Engineer: The target is a Fis family transcriptional regulator from Aquisalimonas: MNESERKNLEHELNATLGRACEAARGEIPGFQWVTHVMEYGEVTTNIHVVWVFDSNRHLAEALRAGHEAYLNHLTEEALEAAGVTVSDIRQHVDFDSEEECARAHGGDWKLRLTSEPEHVH

The starting nanobody, numbered sequentially along its chain, is: QLQLVESGGGLVQAGGSLRLSCTASGSSYRMGWFRQGPGKEREFVASIRWDLGITYYVDSVKGRFTISRDNAKNTLYLQMNSLKSEDTAVYYCAADRFLKGTNASHWGKGTRVTVSS

Computed backbone of the complex, before any changes:
Amino acid sequence: MNESERKNLEHELNATLGRACEAARGEIPGFQWVTHVMEYGEVTTNIHVVWVFDSNRHLAEALRAGHEAYLNHLTEEALEAAGVTVSDIRQHVDFDSEEECARAHGGDWKLRLTSEPEHVH
Amino acid sequence: QLQLVESGGGLVQAGGSLRLSCTASGSSYRMGWFRQGPGKEREFVASIRWDLGITYYVDSVKGRFTISRDNAKNTLYLQMNSLKSEDTAVYYCAADRFLKGTNASHWGKGTRVTVSS
């Protein structure tokens, strides 16, 4: 995929995921926003969509209430609307919280979404 | 560098159980298990979000395998029940920010599991 095609896909994903965000807004306590990360390589293996909640508590409650399947479905529809078909949507959907980002990365979402694992030598 | 060391592999009869372990030298955002059978491509098996405890499984192992962690020991486990001959593979512990398909930034050396019929 060349740079022009990548830019067009980013614009399409912003639009389709924005609509998925609006569909979920107000339905799930604590849900705030959705974002995507597109790593280099083939998009069908390197696209990640992250649904962000305000707190760890609300995130845990949403998962217990079964909202994961609903958000996976919304994500799959949004990706397909942008021309992206994946073999297993569950490998491309993650959940996170503002609370955990604040605790682990000082609220810096760019850092949190791009950080390498840390280790002790 | 994050170091990952697997153990617990071996020979087991079909229908049997094994528990694999992976000790990590540091923290990782997401850890998981992949496997590579003879003459096959490496495939995703299971993963866990270390910080949130959220788990994922490939359909072929769902209900039979359980991924879990022990934060105090910095150790990842894969409990494998109702083993089948097609589960024969080298099992790899892996870590990355996002575990997906065959990609990860850190890999263990692997532990061999052989399921005899």

None of these binders has been made or tested, so structures and outcomes alike are predictions.

The first round is Arg97Asn in the binder. Does this variant show enhanced predicted affinity over the start?

Analyst: The starting design has no reliable placement on the target, so Arg97's partners are unknown. No, predicted affinity is diminished. The variant cannot be placed reliably either, leaving the loss unexplained.

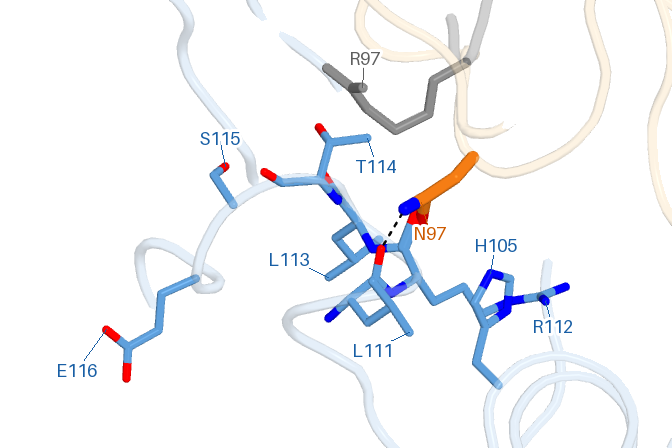
Arg97Asn, with the old side chain in gray, the new one in orange and target residues, including Arg112, Leu113 and Thr114, in blue. Each close-up shows one of several predicted models, with close polar atoms joined by dashes; the text goes by what most predictions agree on, which may be fewer bonds.

Engineer: If the binder carried Arg97Glu, would its binding get stronger?

Analyst: No, it is predicted to weaken instead. This reverses the charge, but without a dependable pose I cannot tie that to any target residue.

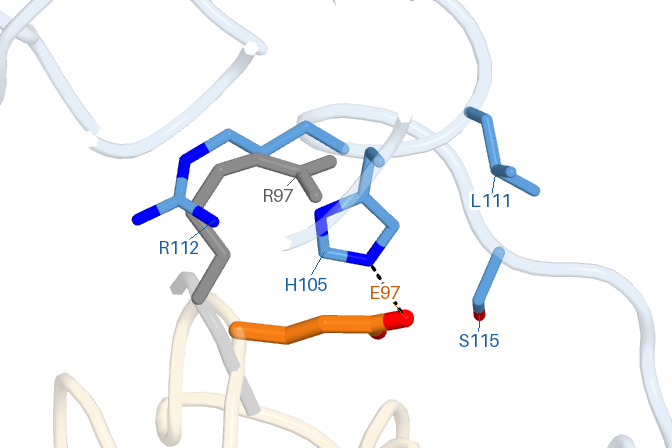
Arg97Glu near target His105, Arg112 and Ser115, with the old binder laid onto the new pose.

Engineer: Does Leu99Asn weaken binding?

Analyst: Leu99's contacts are also unknown. Yes, in the prediction it does. A hydrophobic side chain becomes polar, but where it sits remains uncertain.

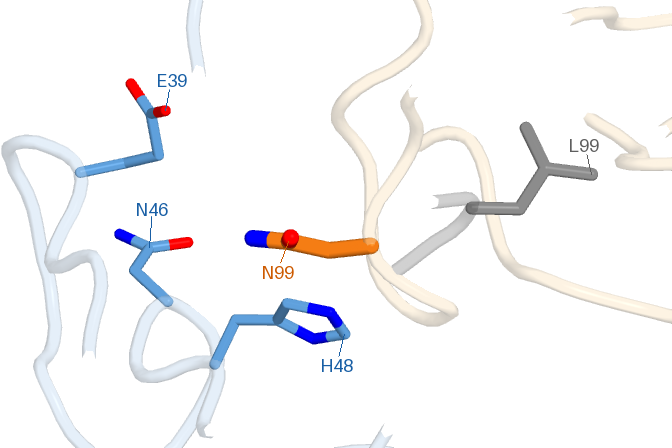
Leu99Asn near target Glu39, Asn46 and His48, with the old binder laid onto the new pose.

Engineer: Does Asp96Tyr leave affinity intact?

Analyst: Binder Asp96 has no partner I can assign. No, predicted affinity drops. Trading a small acid for an aromatic ring leaves the pose unresolved and the cause unclear.

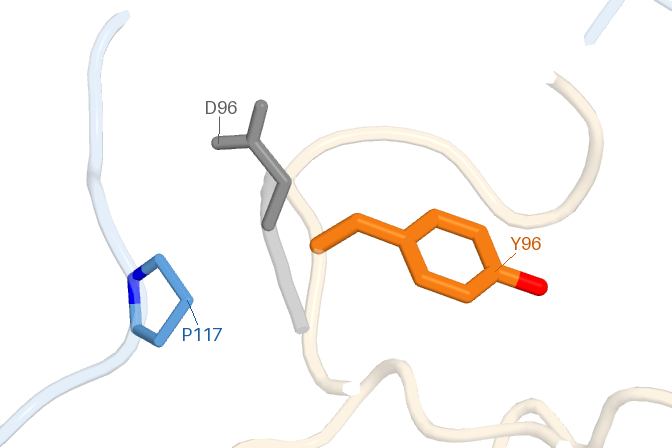
Asp96Tyr with target Pro117.

Engineer: Asp51Ala: good idea or bad idea for binding?

Analyst: Asp51's surroundings are uncertain too. Bad idea; computed binding drops. No trustworthy pose shows why removing the carboxylate hurts, and the starting design remains the current lead.

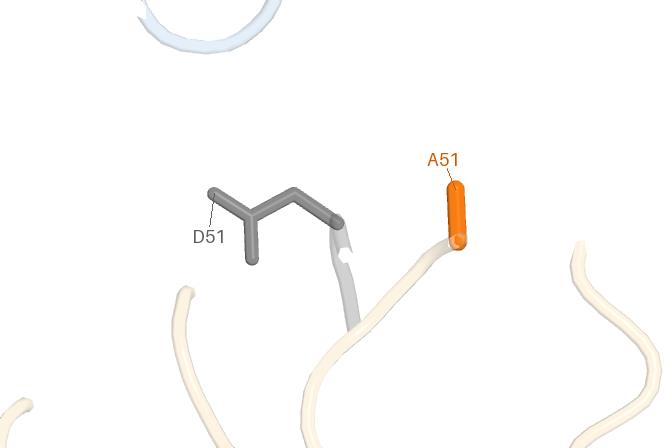
Asp51Ala, with the old binder laid onto the new pose and no target residue close enough to draw.

Engineer: Does Arg97Ser represent an improvement in binding?

Analyst: No, a predicted regression, again without a settled pose. Asparagine, glutamate and serine all fall short here, which suggests that arginine's length or positive charge is useful.

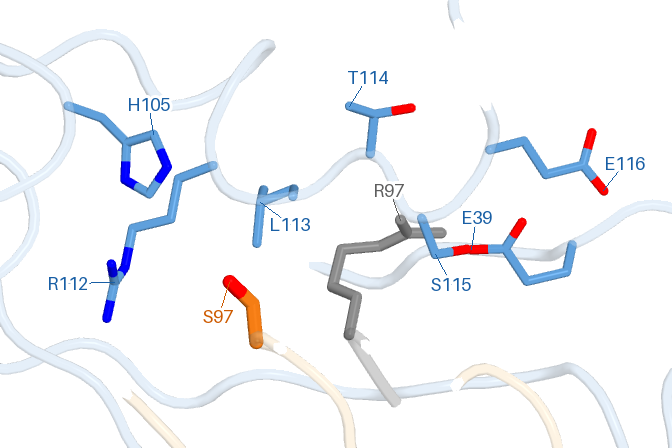
Arg97Ser with target residues including Glu39, Arg112 and Leu113.

Engineer: Does the Arg30His variant show enhanced affinity over the current lead?

Analyst: Arg30 has no contacts I can trust. Yes, predicted affinity is enhanced, and this becomes the current lead. The binder now has a credible pose, with His30 just grazing target Asp94 in a strand. So light a contact does not explain the gain by itself.

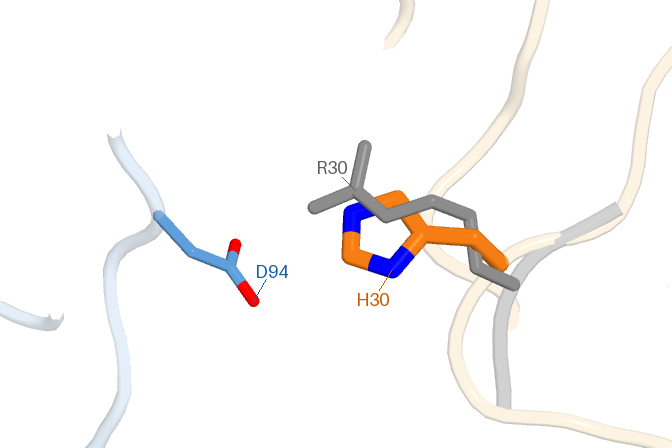
Arg30His with target Asp94.

Engineer: If that binder also carried Leu52Ile, would its binding get stronger?

Analyst: Leu52 brushes target Asn56, Leu59, Phe95 and Asp96. No, it is expected to weaken instead, and the pose becomes uncertain again. Branching closer to the backbone may fit poorly here, though these faint contacts cannot establish that. Leucine stays.

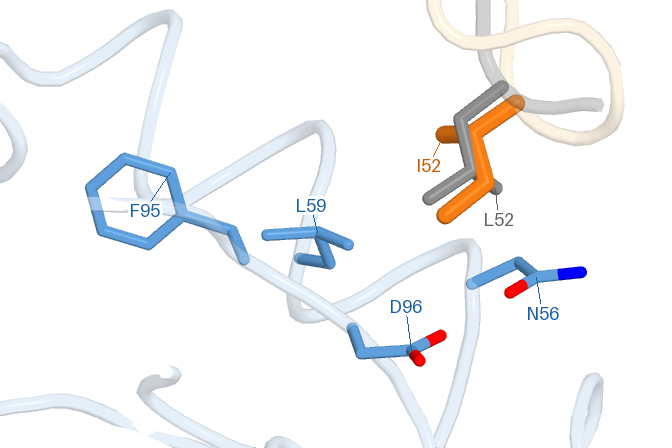
Leu52Ile with target Asn56, Leu59, Phe95 and Asp96.

Engineer: Does Arg49Lys weaken binding?

Analyst: Arg49 forms salt bridges with target Asp94 and Asp96 and a hydrogen bond to the backbone of Phe95, while lying near the target's positively charged Arg112. No, it strengthens predicted binding, and Lys49 joins His30 in the current lead.

Lysine rests against both aspartates, keeps the bridge to Asp94 and remains near Arg112. Binder Tyr29 also gains packing against target Pro117. The slimmer cation may let the surfaces settle together better, even with fewer polar bonds.

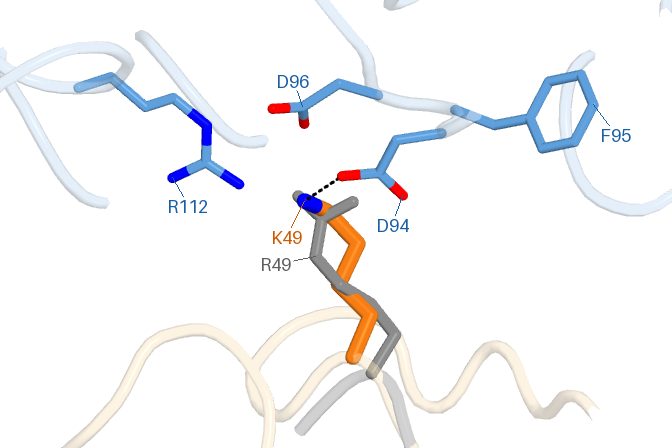
Arg49Lys with target Asp94, Phe95, Asp96 and Arg112.

Engineer: Does Tyr29Ile leave affinity intact?

Analyst: Tyr29, in the first binding loop, hydrogen-bonds to target Ser115 and lies against Pro117. No, predicted affinity actually increases, by a large margin, so Ile29 is carried forward.

Isoleucine nestles against target Arg112, and other contacts shift. Binder Ser25 gains a hydrogen bond to target His119, and binder Lys49 gains one to the target's Phe95 backbone. Binder Asp51 trades its salt bridge with target Arg112 for one with Arg103 and stops pressing against Glu100. Binder Arg97 loses its bond to the target's Arg112 backbone. The smaller hydrophobic side chain probably allows a better fit across the interface.

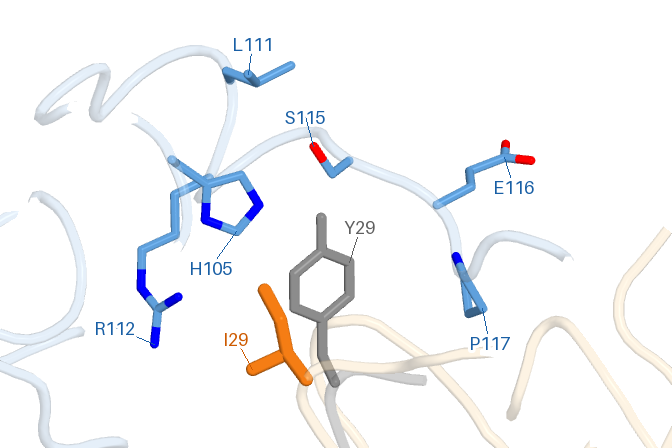
Tyr29Ile with target residues including Arg112, Ser115 and Pro117.

Engineer: His30Arg, restoring the original residue: good idea or bad idea?

Analyst: His30 now hydrogen-bonds to target Asp94. Neither, really. Predicted binding holds steady, and histidine stays. Arginine makes a salt bridge with Asp94 and binder Ala95 meets target Pro117, but binder Lys49 loses its bond to the target backbone. These changes may cancel out. Histidine's earlier advantage seems to depend on the surrounding sequence.

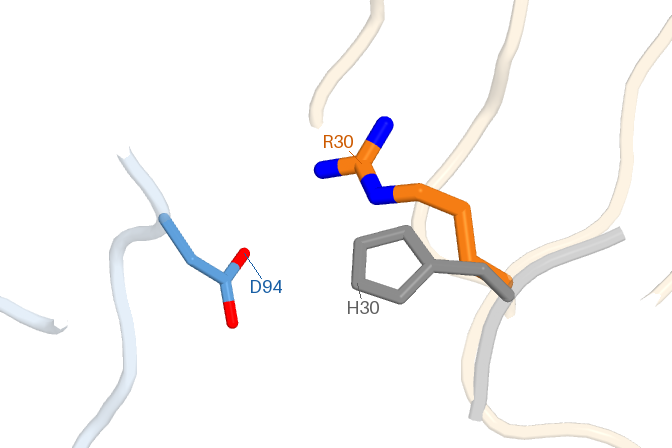
His30Arg with target Asp94.

Engineer: Does Ile54Thr represent an improvement in binding?

Analyst: Ile54 sits against Leu59 and Leu63 on a target helix. No, a large predicted regression. Threonine only skims Leu63. Binder Tyr56 and Phe98 lose packing against target Gln91 and Asp94, respectively, binder Lys49 loses its backbone bond, and binder Asp51 moves against target Glu100. A smaller, polar side chain probably covers the leucines poorly, loosening neighboring contacts as well.

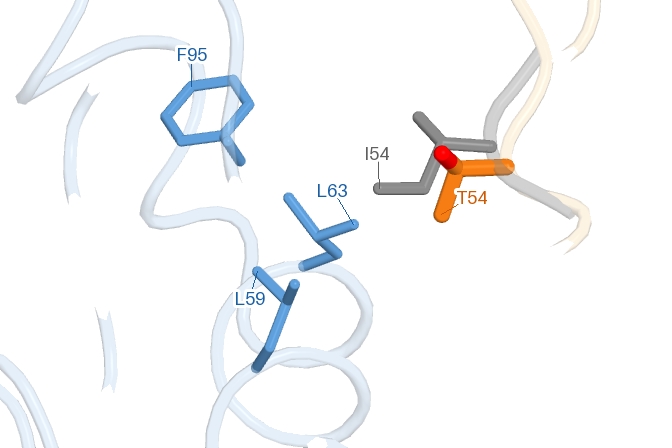
Ile54Thr with target Leu59, Leu63 and Phe95.

Engineer: Does Asp51Ala, made in this newer background, show enhanced affinity over the current lead?

Analyst: Asp51 now pairs with target Arg103 while sitting near the like charge of Glu100. No, predicted affinity is greatly diminished. Alanine touches Glu100 but offers Arg103 no polar partner. Binder Ser25 loses its bond to target His119, and binder Lys49 loses its packing against target Asp94 and its bond to Phe95. Losing the link to Arg103 apparently outweighs any relief from repulsion.

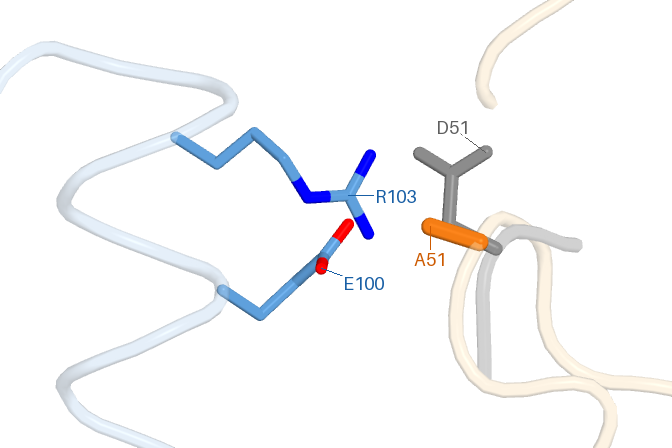
Asp51Ala with target Glu100 and Arg103.

Engineer: If the binder carried Lys49Ser, would its binding get stronger?

Analyst: Lys49 now packs against and forms salt bridges with target Asp94 and Asp96, and bonds to the Phe95 backbone, still near Arg112. No, it is predicted to weaken sharply, and the binder can no longer be placed with confidence. Serine likely lacks both the reach and the charge that lysine or arginine brings to this acidic patch.

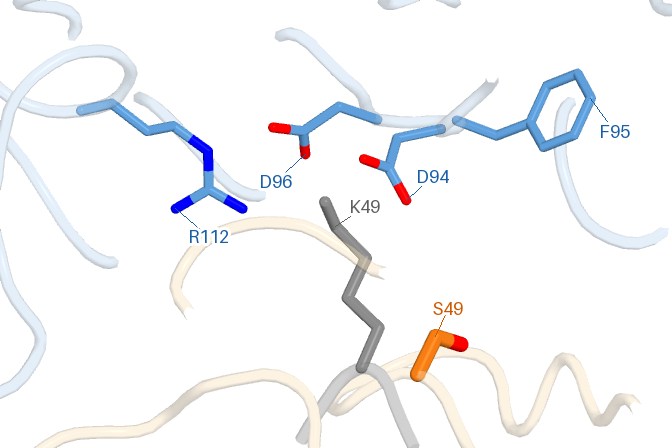
Lys49Ser with target Asp94, Phe95, Asp96 and Arg112.

Engineer: Does Asp96Gly, at the binder's own position 96, weaken binding?

Analyst: That aspartate makes only glancing contact with target Pro117. No, modelled binding looks unaffected, and the current lead stands. Glycine is similarly peripheral. Binder Arg97 switches its salt bridge from target Glu39 to Asp94, bonds to the Arg112 backbone and packs against Leu113. Meanwhile, binder Ile29 and Lys49 lose packing against target Arg112 and Asp94, respectively. The gains and losses plausibly balance.

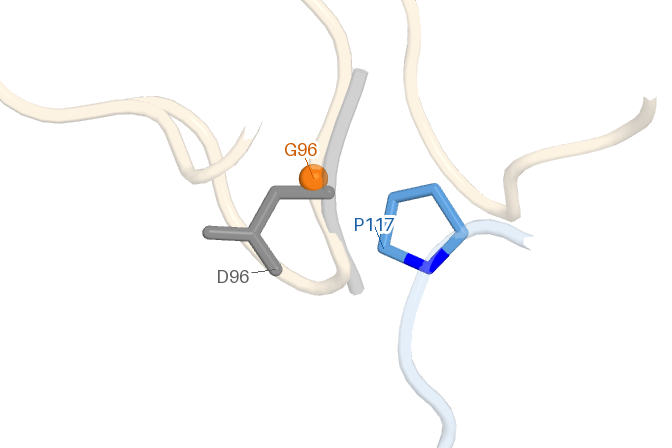
Binder Asp96Gly with target Pro117.

Engineer: Does Asp51His leave affinity intact?

Analyst: Asp51 still bridges to target Arg103, close to Glu100. Yes, predicted affinity is intact, though without a gain the replacement is not kept. Histidine lies against both residues and hydrogen-bonds to Arg103. Binder Ile29 picks up target His105, while binder Lys49 loses packing against target Asp94. Set beside alanine, this suggests that a polar bond to Arg103 matters more than negative charge.

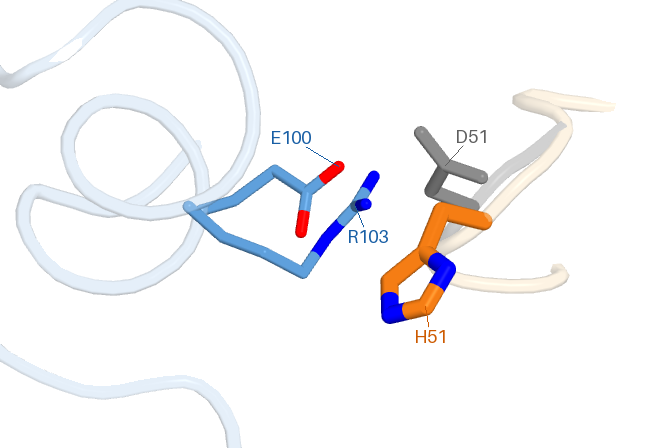
Asp51His with target Glu100 and Arg103.

Engineer: Which design is best overall?

Analyst: Tyr29Ile + Arg30His + Arg49Lys, which has a confidently modelled interface and far better predicted binding than the start. Its sequence is: QLQLVESGGGLVQAGGSLRLSCTASGSSIHMGWFRQGPGKEREFVASIKWDLGITYYVDSVKGRFTISRDNAKNTLYLQMNSLKSEDTAVYYCAADRFLKGTNASHWGKGTRVTVSS

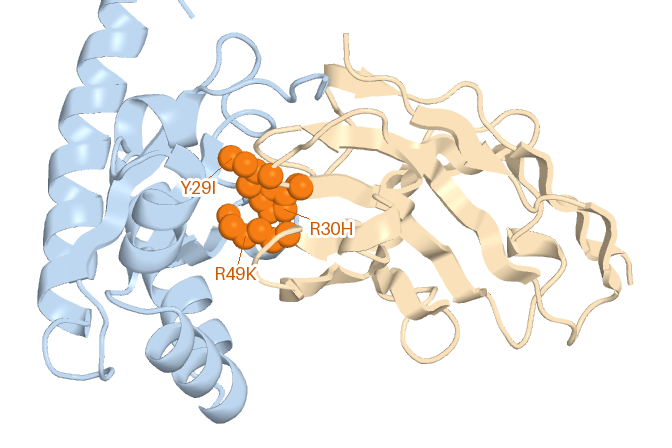
The final complex, with the target in pale blue, the binder in pale orange and the side chains changed by Tyr29Ile + Arg30His + Arg49Lys as orange spheres.

Engineer: What does this target want from a binder?

Analyst: The predictions favor a long, positive side chain at binder position 49, preferably lysine, facing target Asp94 and Asp96. They favor a hydrophobic residue such as isoleucine at 54 to cover target Leu59 and Leu63, and a polar partner for target Arg103 at 51, where aspartate and histidine both serve. At binder 29, compact isoleucine against target Arg112 does much better than tyrosine. With Ile29 and Lys49 present, either histidine or arginine at 30 can engage target Asp94.

The final model also shows contacts that no replacement probes directly. Binder Phe98 rests on target Val37, His48, Val50 and Asp94, and binder Tyr56 and Asp59 engage the area around target Arg90. Binder Ser25 and Ser27 pair backbone to backbone with Val120 and Glu118 in the target's tail.

The replacements most worth avoiding are serine at 49, alanine at 51 and threonine at 54. Isoleucine at 52, tyrosine at 96 and asparagine at 99 are also disfavored, although those results come from earlier designs and lack reliable poses. The same caution applies at binder 97, where the predictions favor keeping the arginine that ends up paired with target Glu39.